Shaping a nanobody against an ACT domain-containing protein

The target is an ACT domain-containing protein from a Candidatus Lokiarchaeota archaeon.

Target sequence: MKYVTELSIFLPNEPGELAELLKELSESEINVRAISVVETADYGLILLLVDKPKKCIDYLEQNGYEFTSTEVIAVKFGKDASDLFNVANSLGNNKINIDYLYLTTTPKYHSVIIVKVDDPDKAIDVLQKQDFELIEGDDL

Starting nanobody: QVQLQESGGGLVQPGGSLRLSCAASGSISSLLALGWYRQPPGKQREWVATILEDHPPPYADSVKGRFAISRDNAKNTVYLQMNDLKPEDTAVYYCNAVGVFFESWGQGTQVTVSS

Predicted structure:
């Protein structure tokens, strides 16, 4: 699969909520590949990439978590900062809007650019034609 | 960052209904979450509801079953339908938007529930 499922999980701001979620996923043999936390005063949003997104979605639904899923693109980050510019420039030159991006690491890769765009299929085509190495969801 | 402006507040009798709107200055489809908060007179601001895109929105216990949050991405607008209003729902209602790197707040709209 050319794009990756990102889960955004609503957690109340109570001590230990994130640790409990991570423990539950580990016990279900769902491995976290990337995680980012967006905190507000009253709740947190956990941006999560996992090795088994369908299994994770089933788990979250069965256990009453509130979440959404979206498609993002994972681009291997090279060794210099121009990769961020080159990704952004390639998408902009092709009229593809970047909703957001962030850097993260995964067990298989040193650094990964995660980007959400308004046209994921076009973005994949553009980035591949520009020789960016895209990481498929199964390979994270 | 997105700028937010609430509207639709006013004076309503107990048991009545109001619909709040929150217009965003830009696309809301890129945001992680949208929500409503309220500040009752003399009290701290409290969370009311949050909407993610694909699943039923979470609500504070005090408003469950009476309030419904919704969003219209084409209009860059989030709504709060408030039904069966009670005097304790009297507050300034604030719209909130959460992005990966920012949080934005509207200026608020007053809702007063009184006989």
């Amino acid at each position: 699969m050319k794009y990756v499922t990102e889960l955004s999980i609503f957690l109340p701001n109570e001590p230990g909520e994130l640790a409990e979620l991570l423990k539950e996923l580990s016990e279900s043999e769902i491995n976290v590949r990337a995680i980012s936390v967006v905190e507000t005063a009253d709740y947190g949003l956990i941006l999560l990439l996992v090795d088994k997104p369908k299994k994770c979605i089933d788990y979250l639904e069965q256990n009453g978590y509130e979440f959404t899923s979206t498609e993002v693109i994972a681009v291997k980050f090279g060794k210099d900062a121009s990769d961020l510019f080159n990704v952004a420039n390639s998408l902009g030159n092709n009229k593809i809007n970047i909703d957001y991006l962030y850097l993260t690491t995964t067990p298989k890769y040193h650094s990964v650019i995660i980007v959400k765009v308004d046209d994921p299929d076009k973005a994949i085509d553009v980035l591949q034609k520009q020789d960016f190495e895209l990481i498929e969801g199964d390979d994270l | 960052q997105v700028q937010l402006q609430e509207s639709g507040g006013g004076l309503v009798q107990p048991g009545g209904s109001l619909r709040l709107s929150c217009a965003a200055s830009g696309s809301i489809s890129s945001l992680l979450a949208l929500g409503w908060y309220r500040q009752p007179p003399g009290k701290q601001r409290e969370w009311v509801a949050t909407i993610l895109e694909d699943h039923p929105p979470p609500y504070a216990d005090s408003v469950k079953g009476r309030f419904a949050i919704s969003r219209d991405n084409a209009k860059n607008t989030v709504y709060l339908q408030m039904n069966d209003l009670k005097p304790e729902d009297t507050a300034v209602y604030y719209c909130n938007a959460v992005g990966v790197f920012f949080e934005s707040w509207g200026q608020g709209t007053q809702v007063t529930v009184s006989s």

The site is made mostly of strands, bearing target residues F10, V38, Y43, L45, L47, F67, T68, D99, Y100, Y102 and K116, with T40, D42 and E66 in loops. Numbering is sequential along each chain and follows no antibody scheme.

All structures and binding effects here are computed, and only experiments could confirm them. Every substitution is in the binder, and each mutant is made from and compared with the baseline, the best design so far.

The first mutant is G99L, in CDR3 of a starting design that has no reliable pose and so no contacts to assign. Is it predicted to bind at least as well as the baseline? No, it falls short. The pose stays uncertain, leaving no structural explanation.

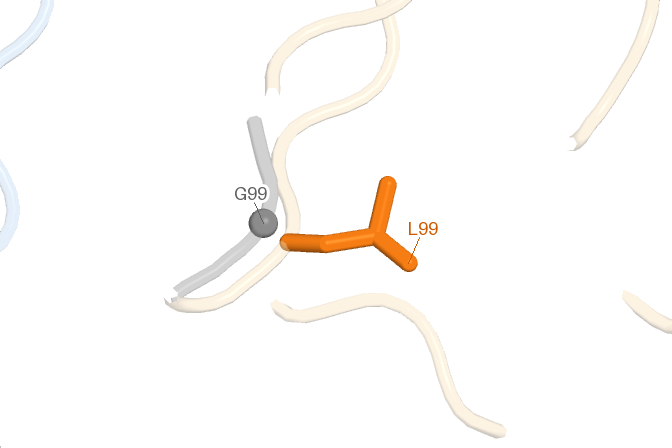
G99L, with no target residue near enough to draw; close-ups show old side chains in gray, new ones in orange and target residues in blue. The close-ups each come from a single predicted structure, whose polar contacts are dashed; the description keeps to bonds found in a majority of the models.

P57G replaces a CDR2 proline whose contacts are likewise unknown. Does predicted binding go up, down or stay flat? Up, and this becomes the baseline. A pose emerges, with G57 grazing target E66. Glycine may let the loop take a shape that the rigid proline ring forbids.

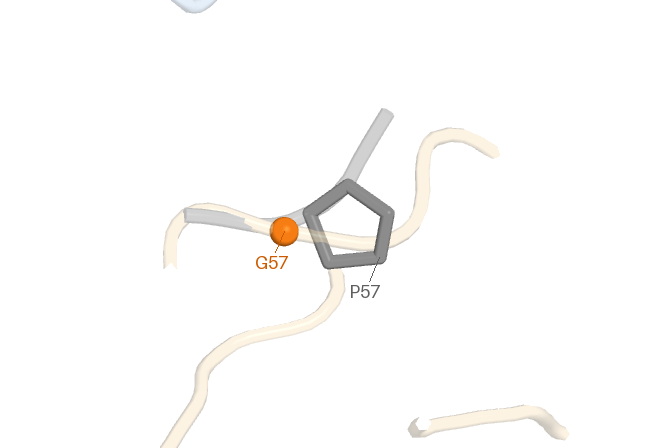
P57G, with no target residue close enough to show.

S30K changes a CDR1 serine that rests against target D99. Is the mutant a worse binder in the model? No, it is about the same, and the baseline stays. Lysine also rests on D99, while binder L52 loses contact with target T68. The opposite charges form no salt bridge, which may explain the lack of gain.

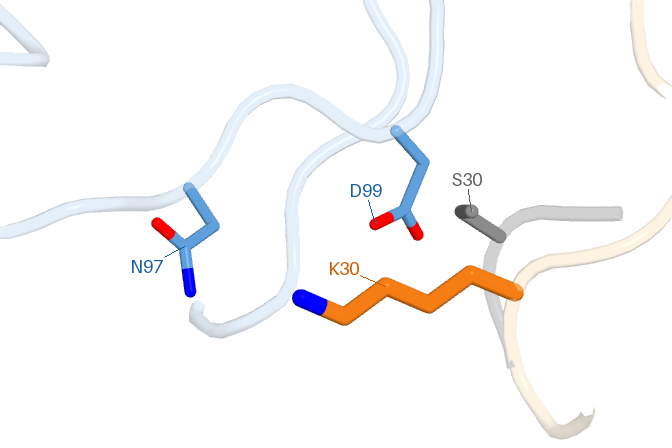
S30K beside target N97 and D99.

S30E puts an acid in place of the same serine beside target D99. Does it help or hurt predicted binding? Neither, so serine stays. Glutamate keeps the contact. Since both charges are tolerated, this position is probably exposed enough for solvent to screen them.

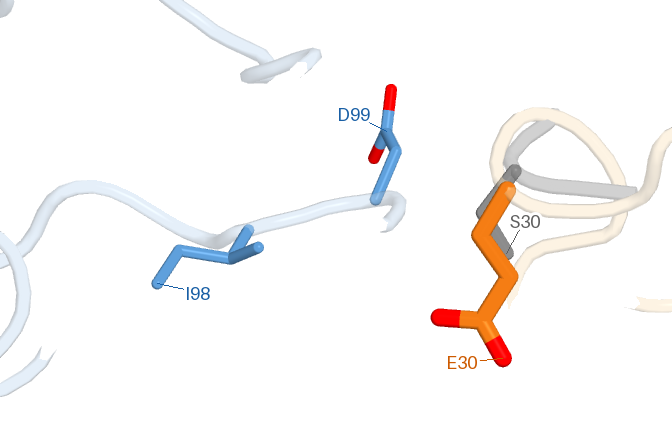
S30E beside target I98 and D99.

S30P, L32Y and T50S come together. S30 lies on target D99, L32 in CDR1 nestles among target V38, L45, L47 and Y100, and T50 in CDR2 brushes target F10 and Y43. Is this mutant expected to at least match the baseline? No, it falls far short, with no reliable pose. Tyrosine may overfill the leucine's hydrophobic niche, though the other substitutions could share the blame.

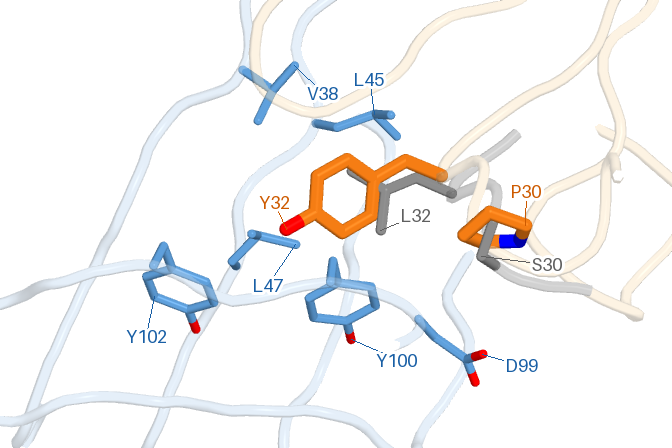
L32Y and S30P with target V38, L45, L47, D99, Y100 and Y102.

A33H enlarges a CDR1 alanine that lightly touches target Y43 and L45. Which way does modelled binding move? Sharply down, and the pose becomes uncertain. A polar ring probably cannot fit where a methyl group meets this hydrophobic surface.

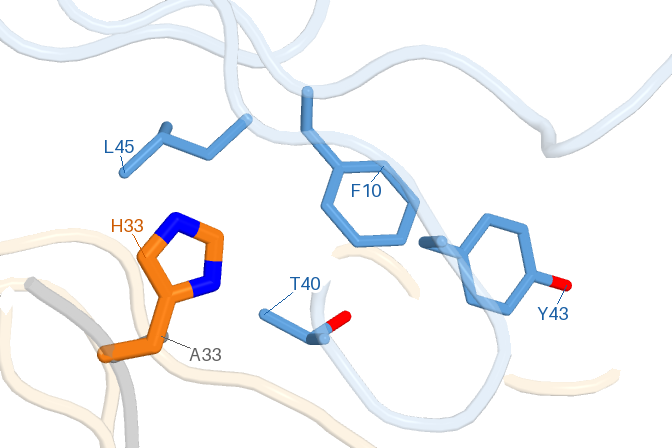
A33H among target F10, T40, Y43 and L45.

The next mutant combines S30R, L31F and P58A. S30 contacts target D99, L31 in CDR1 has no lasting partner, and P58 in CDR2 lies against target F10 and E66. Is it predicted to bind worse? No, it binds better, and all three carry forward. R30 stays on D99, F31 still has no partner, and A58 keeps only F10.

Hydrogen bonds appear from the binder's S29 backbone to target K116 and from framework Y37 to target D42, while binder H55 trades its bond to target E66 for one to the backbone of target F67. The binder seems to reseat itself, but no single substitution can be credited.

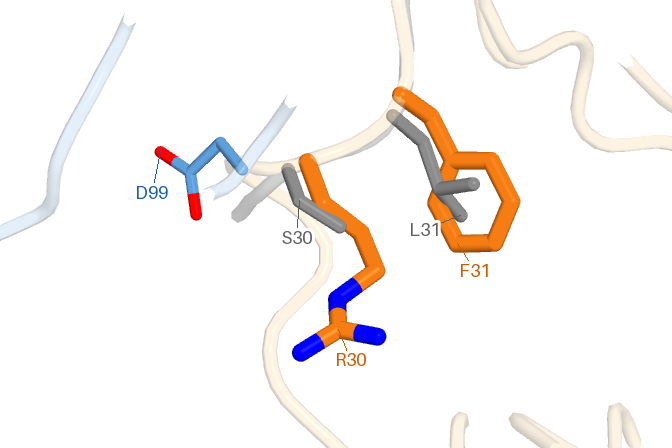
S30R and L31F near target D99.

R30H, L32F and E103Y alter the arginine on target D99, the leucine among target V38, L45, L47 and Y100, and a CDR3 glutamate grazing target T40. Do they help or hurt in the prediction? They hurt badly, leaving no dependable pose. This is another setback involving an aromatic at 32, which suggests crowding without isolating it.

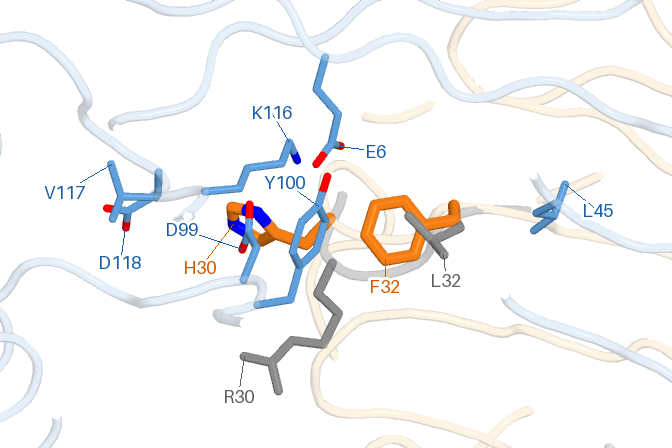
L32F and R30H laid onto the earlier design's pose, with target residues including L45, D99, Y100 and K116.

D54G removes a CDR2 side chain that only skims target T68. Does computed binding reach the baseline's level? Yes, it matches it, though the substitution is not kept. G54 has no lasting contact, and binder E53 swaps packing against T68 for a backbone hydrogen bond to it. The aspartate seems to contribute little.

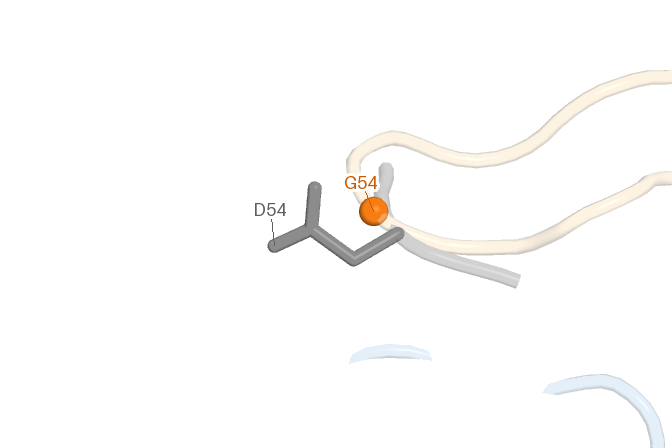
D54G, with no target residue within drawing range.

G57N replaces the glycine whose backbone now hydrogen-bonds to target E66. Is predicted binding up, down or flat? Far down, with no trustworthy pose. Together with the earlier gain over proline, this suggests the loop needs glycine's flexibility or lack of bulk to approach E66.

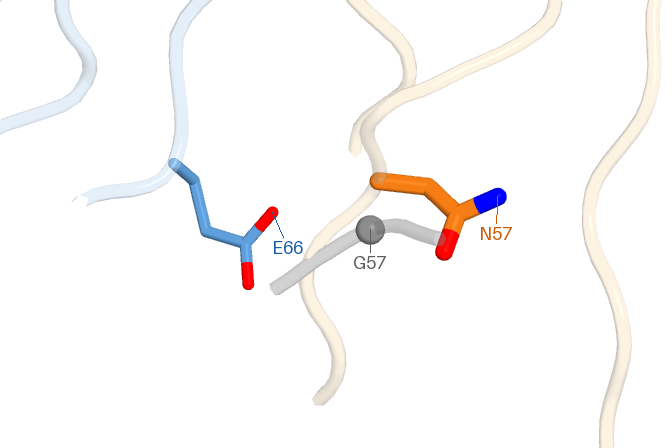
G57N next to target E66.

V98M lengthens a CDR3 valine that sits against target T40 and L45. Does the model make this a worse binder? Yes, much worse. Methionine touches target V38 and T40 but leaves L45, which binder L52 now contacts. The hydrogen bonds from binder S29 to target K116 and binder Y37 to target D42 both vanish. The longer side chain appears to shift the whole binder.

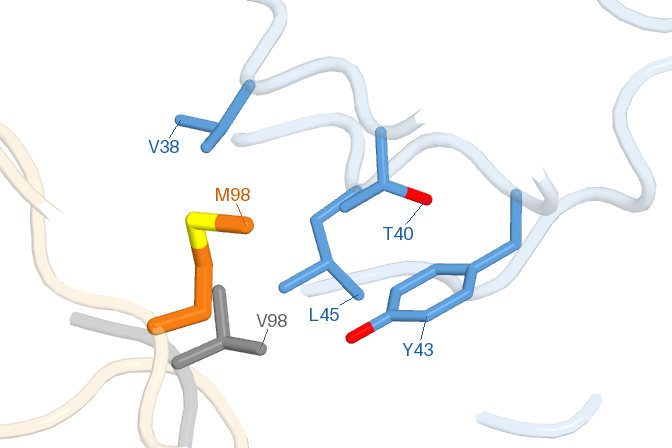
V98M with target V38, T40, Y43 and L45.

V98Q gives the same valine's place on target T40 and L45 to a polar residue. Is that expected to help or hurt? It hurts, though less than methionine. Glutamine also trades L45 for V38, and binder G57 loses its bond to target E66. Since greasy and polar replacements both lose ground, valine's short, branched shape is probably what fits.

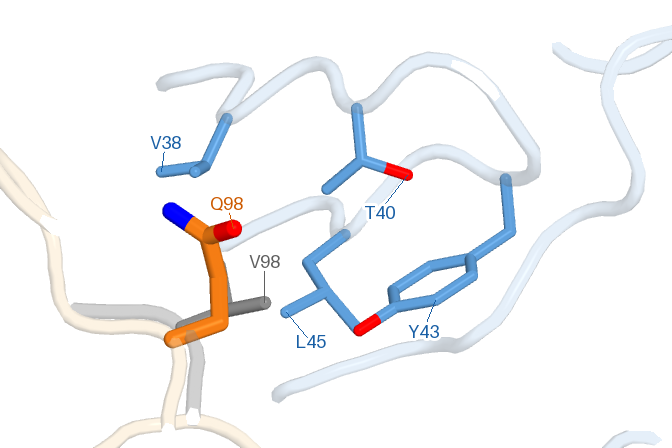
V98Q with target V38, T40, Y43 and L45.

P56L, G57T and E103Q change a CDR2 proline grazing target E66, the glycine bonded to E66, and the glutamate at the edge of target T40. Does predicted binding hold up to the baseline? No, it drops far below, and no pose is reliable. Losing G57 is a plausible cause given G57N, though the three effects cannot be separated.

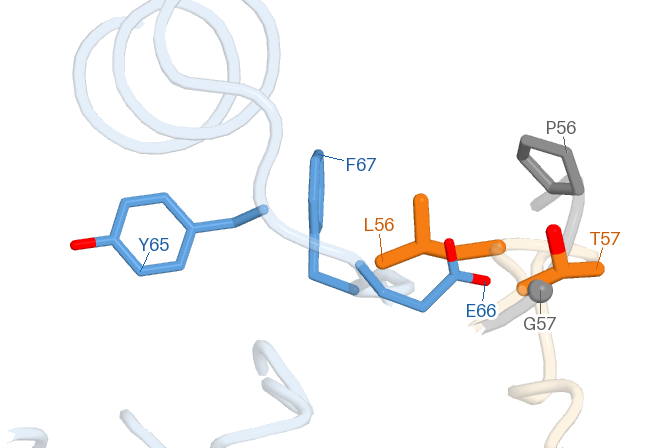
P56L and G57T laid onto the earlier design's pose, beside target Y65, E66 and F67.

H55S shrinks a CDR2 histidine that lies against target E66 and F67 and hydrogen-bonds to the F67 backbone. Does computed binding rise, fall or hold? It rises greatly, making this the baseline. Serine hydrogen-bonds to E66, binder P56 settles against that same residue, and binder E53 leaves target T68 for a salt bridge with target K116. A small hydroxyl side chain suits the carboxylate and probably lets the loop sit closer.

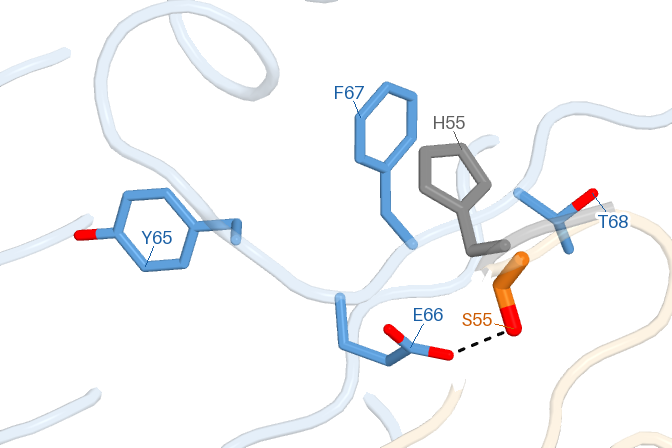
H55S with target Y65, E66, F67 and T68.

T50Y, L52R and E53Q all fall in CDR2, where T50 now presses on target F10 and Y43, L52 lies along target E66, F67 and T68, and E53 pairs with target K116. Is the mutant predicted to be a worse binder? Yes, far worse, with no settled pose. Added bulk at 50, a charge in place of leucine and removal of the salt bridge's acid could each contribute.

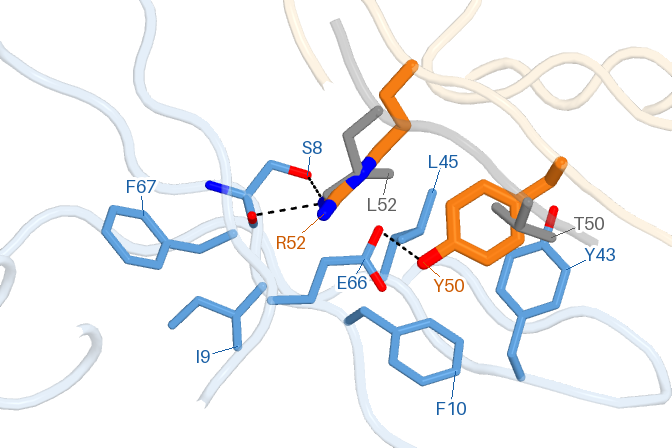
L52R and T50Y with target residues including F10, Y43, L45, E66 and F67.

S55L replaces the serine bonded to target E66. Does it help or hurt modelled binding? It hurts greatly. Leucine only skims target E66, F67 and T68. Binder E53 returns from its salt bridge to T68, binder G57 loses its bond to E66, and binder A33 parts from target L45. Leucine is bulky and has no side-chain donor, so it probably displaces the loop.

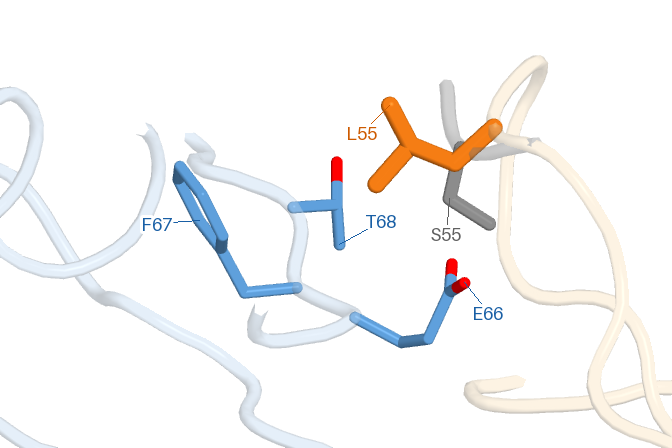
S55L with target E66, F67 and T68.

V100I and F102G both lie in CDR3, where binder V100 rests on target Y100 and binder F102 has no consistent contact. Is the pair predicted to meet the baseline? Yes, and it surpasses it, so both are kept. I100 reaches target Y102 as well as Y100, while G102 still lacks a partner. Binder E103 settles on target T40, and binder P56 leaves target E66. Extra hydrophobic contact with the tyrosines may help, but so may a more flexible loop.

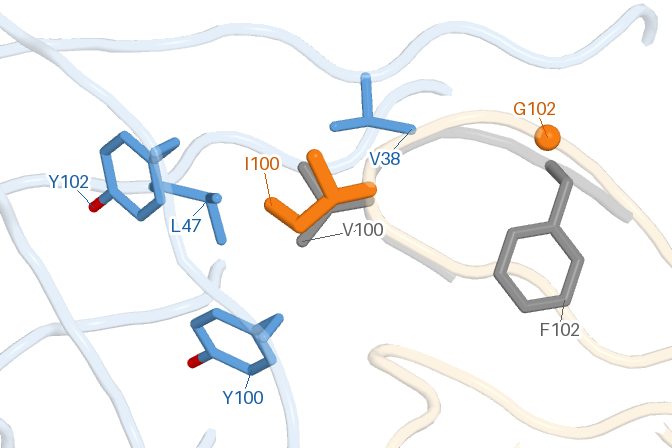
V100I and F102G with target V38, L47, Y100 and Y102.

I100L moves the branch in the side chain lying on target Y100 and Y102. Is expected binding up, down or flat? Flat, so isoleucine stays. Leucine touches both tyrosines too, suggesting that size and hydrophobicity matter more here than exact shape.

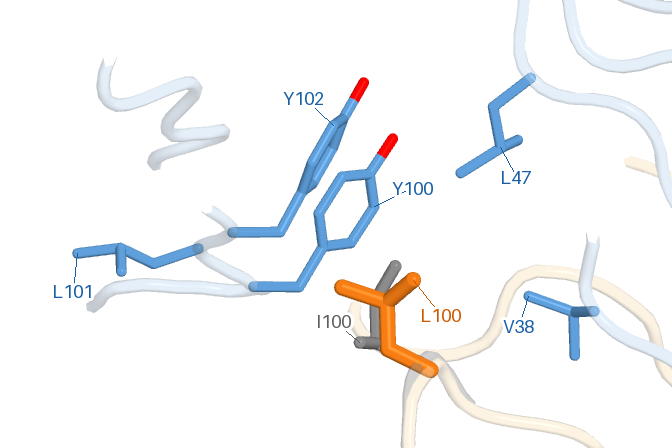
I100L with target V38, L47, Y100, L101 and Y102.

The best design overall carries S30R, L31F, H55S, P57G, P58A, V100I and F102G. It has a confidently modelled interface and is predicted to bind far better than the start.

Final sequence: QVQLQESGGGLVQPGGSLRLSCAASGSISRFLALGWYRQPPGKQREWVATILEDSPGAYADSVKGRFAISRDNAKNTVYLQMNDLKPEDTAVYYCNAVGIFGESWGQGTQVTVSS

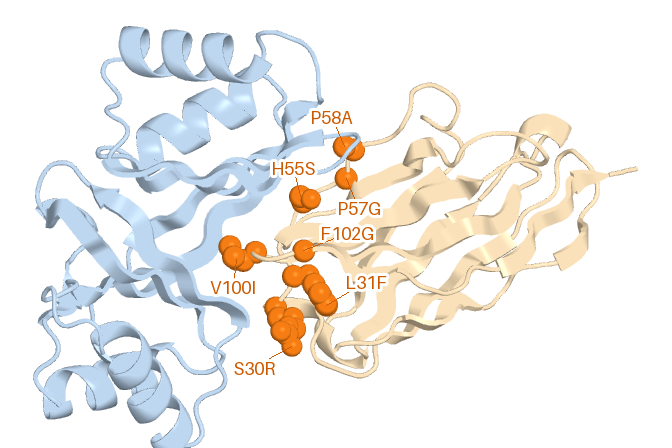
The final complex, with the target pale blue, the binder pale orange and side chains that differ from the start as orange spheres.

What does this target want from a binder? The predictions favor closely fitted, nonaromatic side chains on its hydrophobic strands: L32 among target V38, L45, L47 and Y100, a small A33 on target L45, a compact V98 on target T40 and L45, and isoleucine or leucine at 100 against the target's Y100 and Y102. Binder W47, T50 and A58 cover target F10, with the first two also meeting target Y43.

Around target E66, the predictions favor a small hydrogen-bonding serine at 55 and glycine at 57, with binder L52 alongside. Further hydrogen bonds link binder S29 to target D99 and K116, and binder Y37 to target D42. Position 30 tolerates either charge, and the side chain at 54 seems dispensable.

They argue against bulk at 33 or 55, longer side chains at 98, and giving up G57. Aromatics at 32 and the substitutions tried at 50, 52 and 53 also look risky, though those appear only in combination.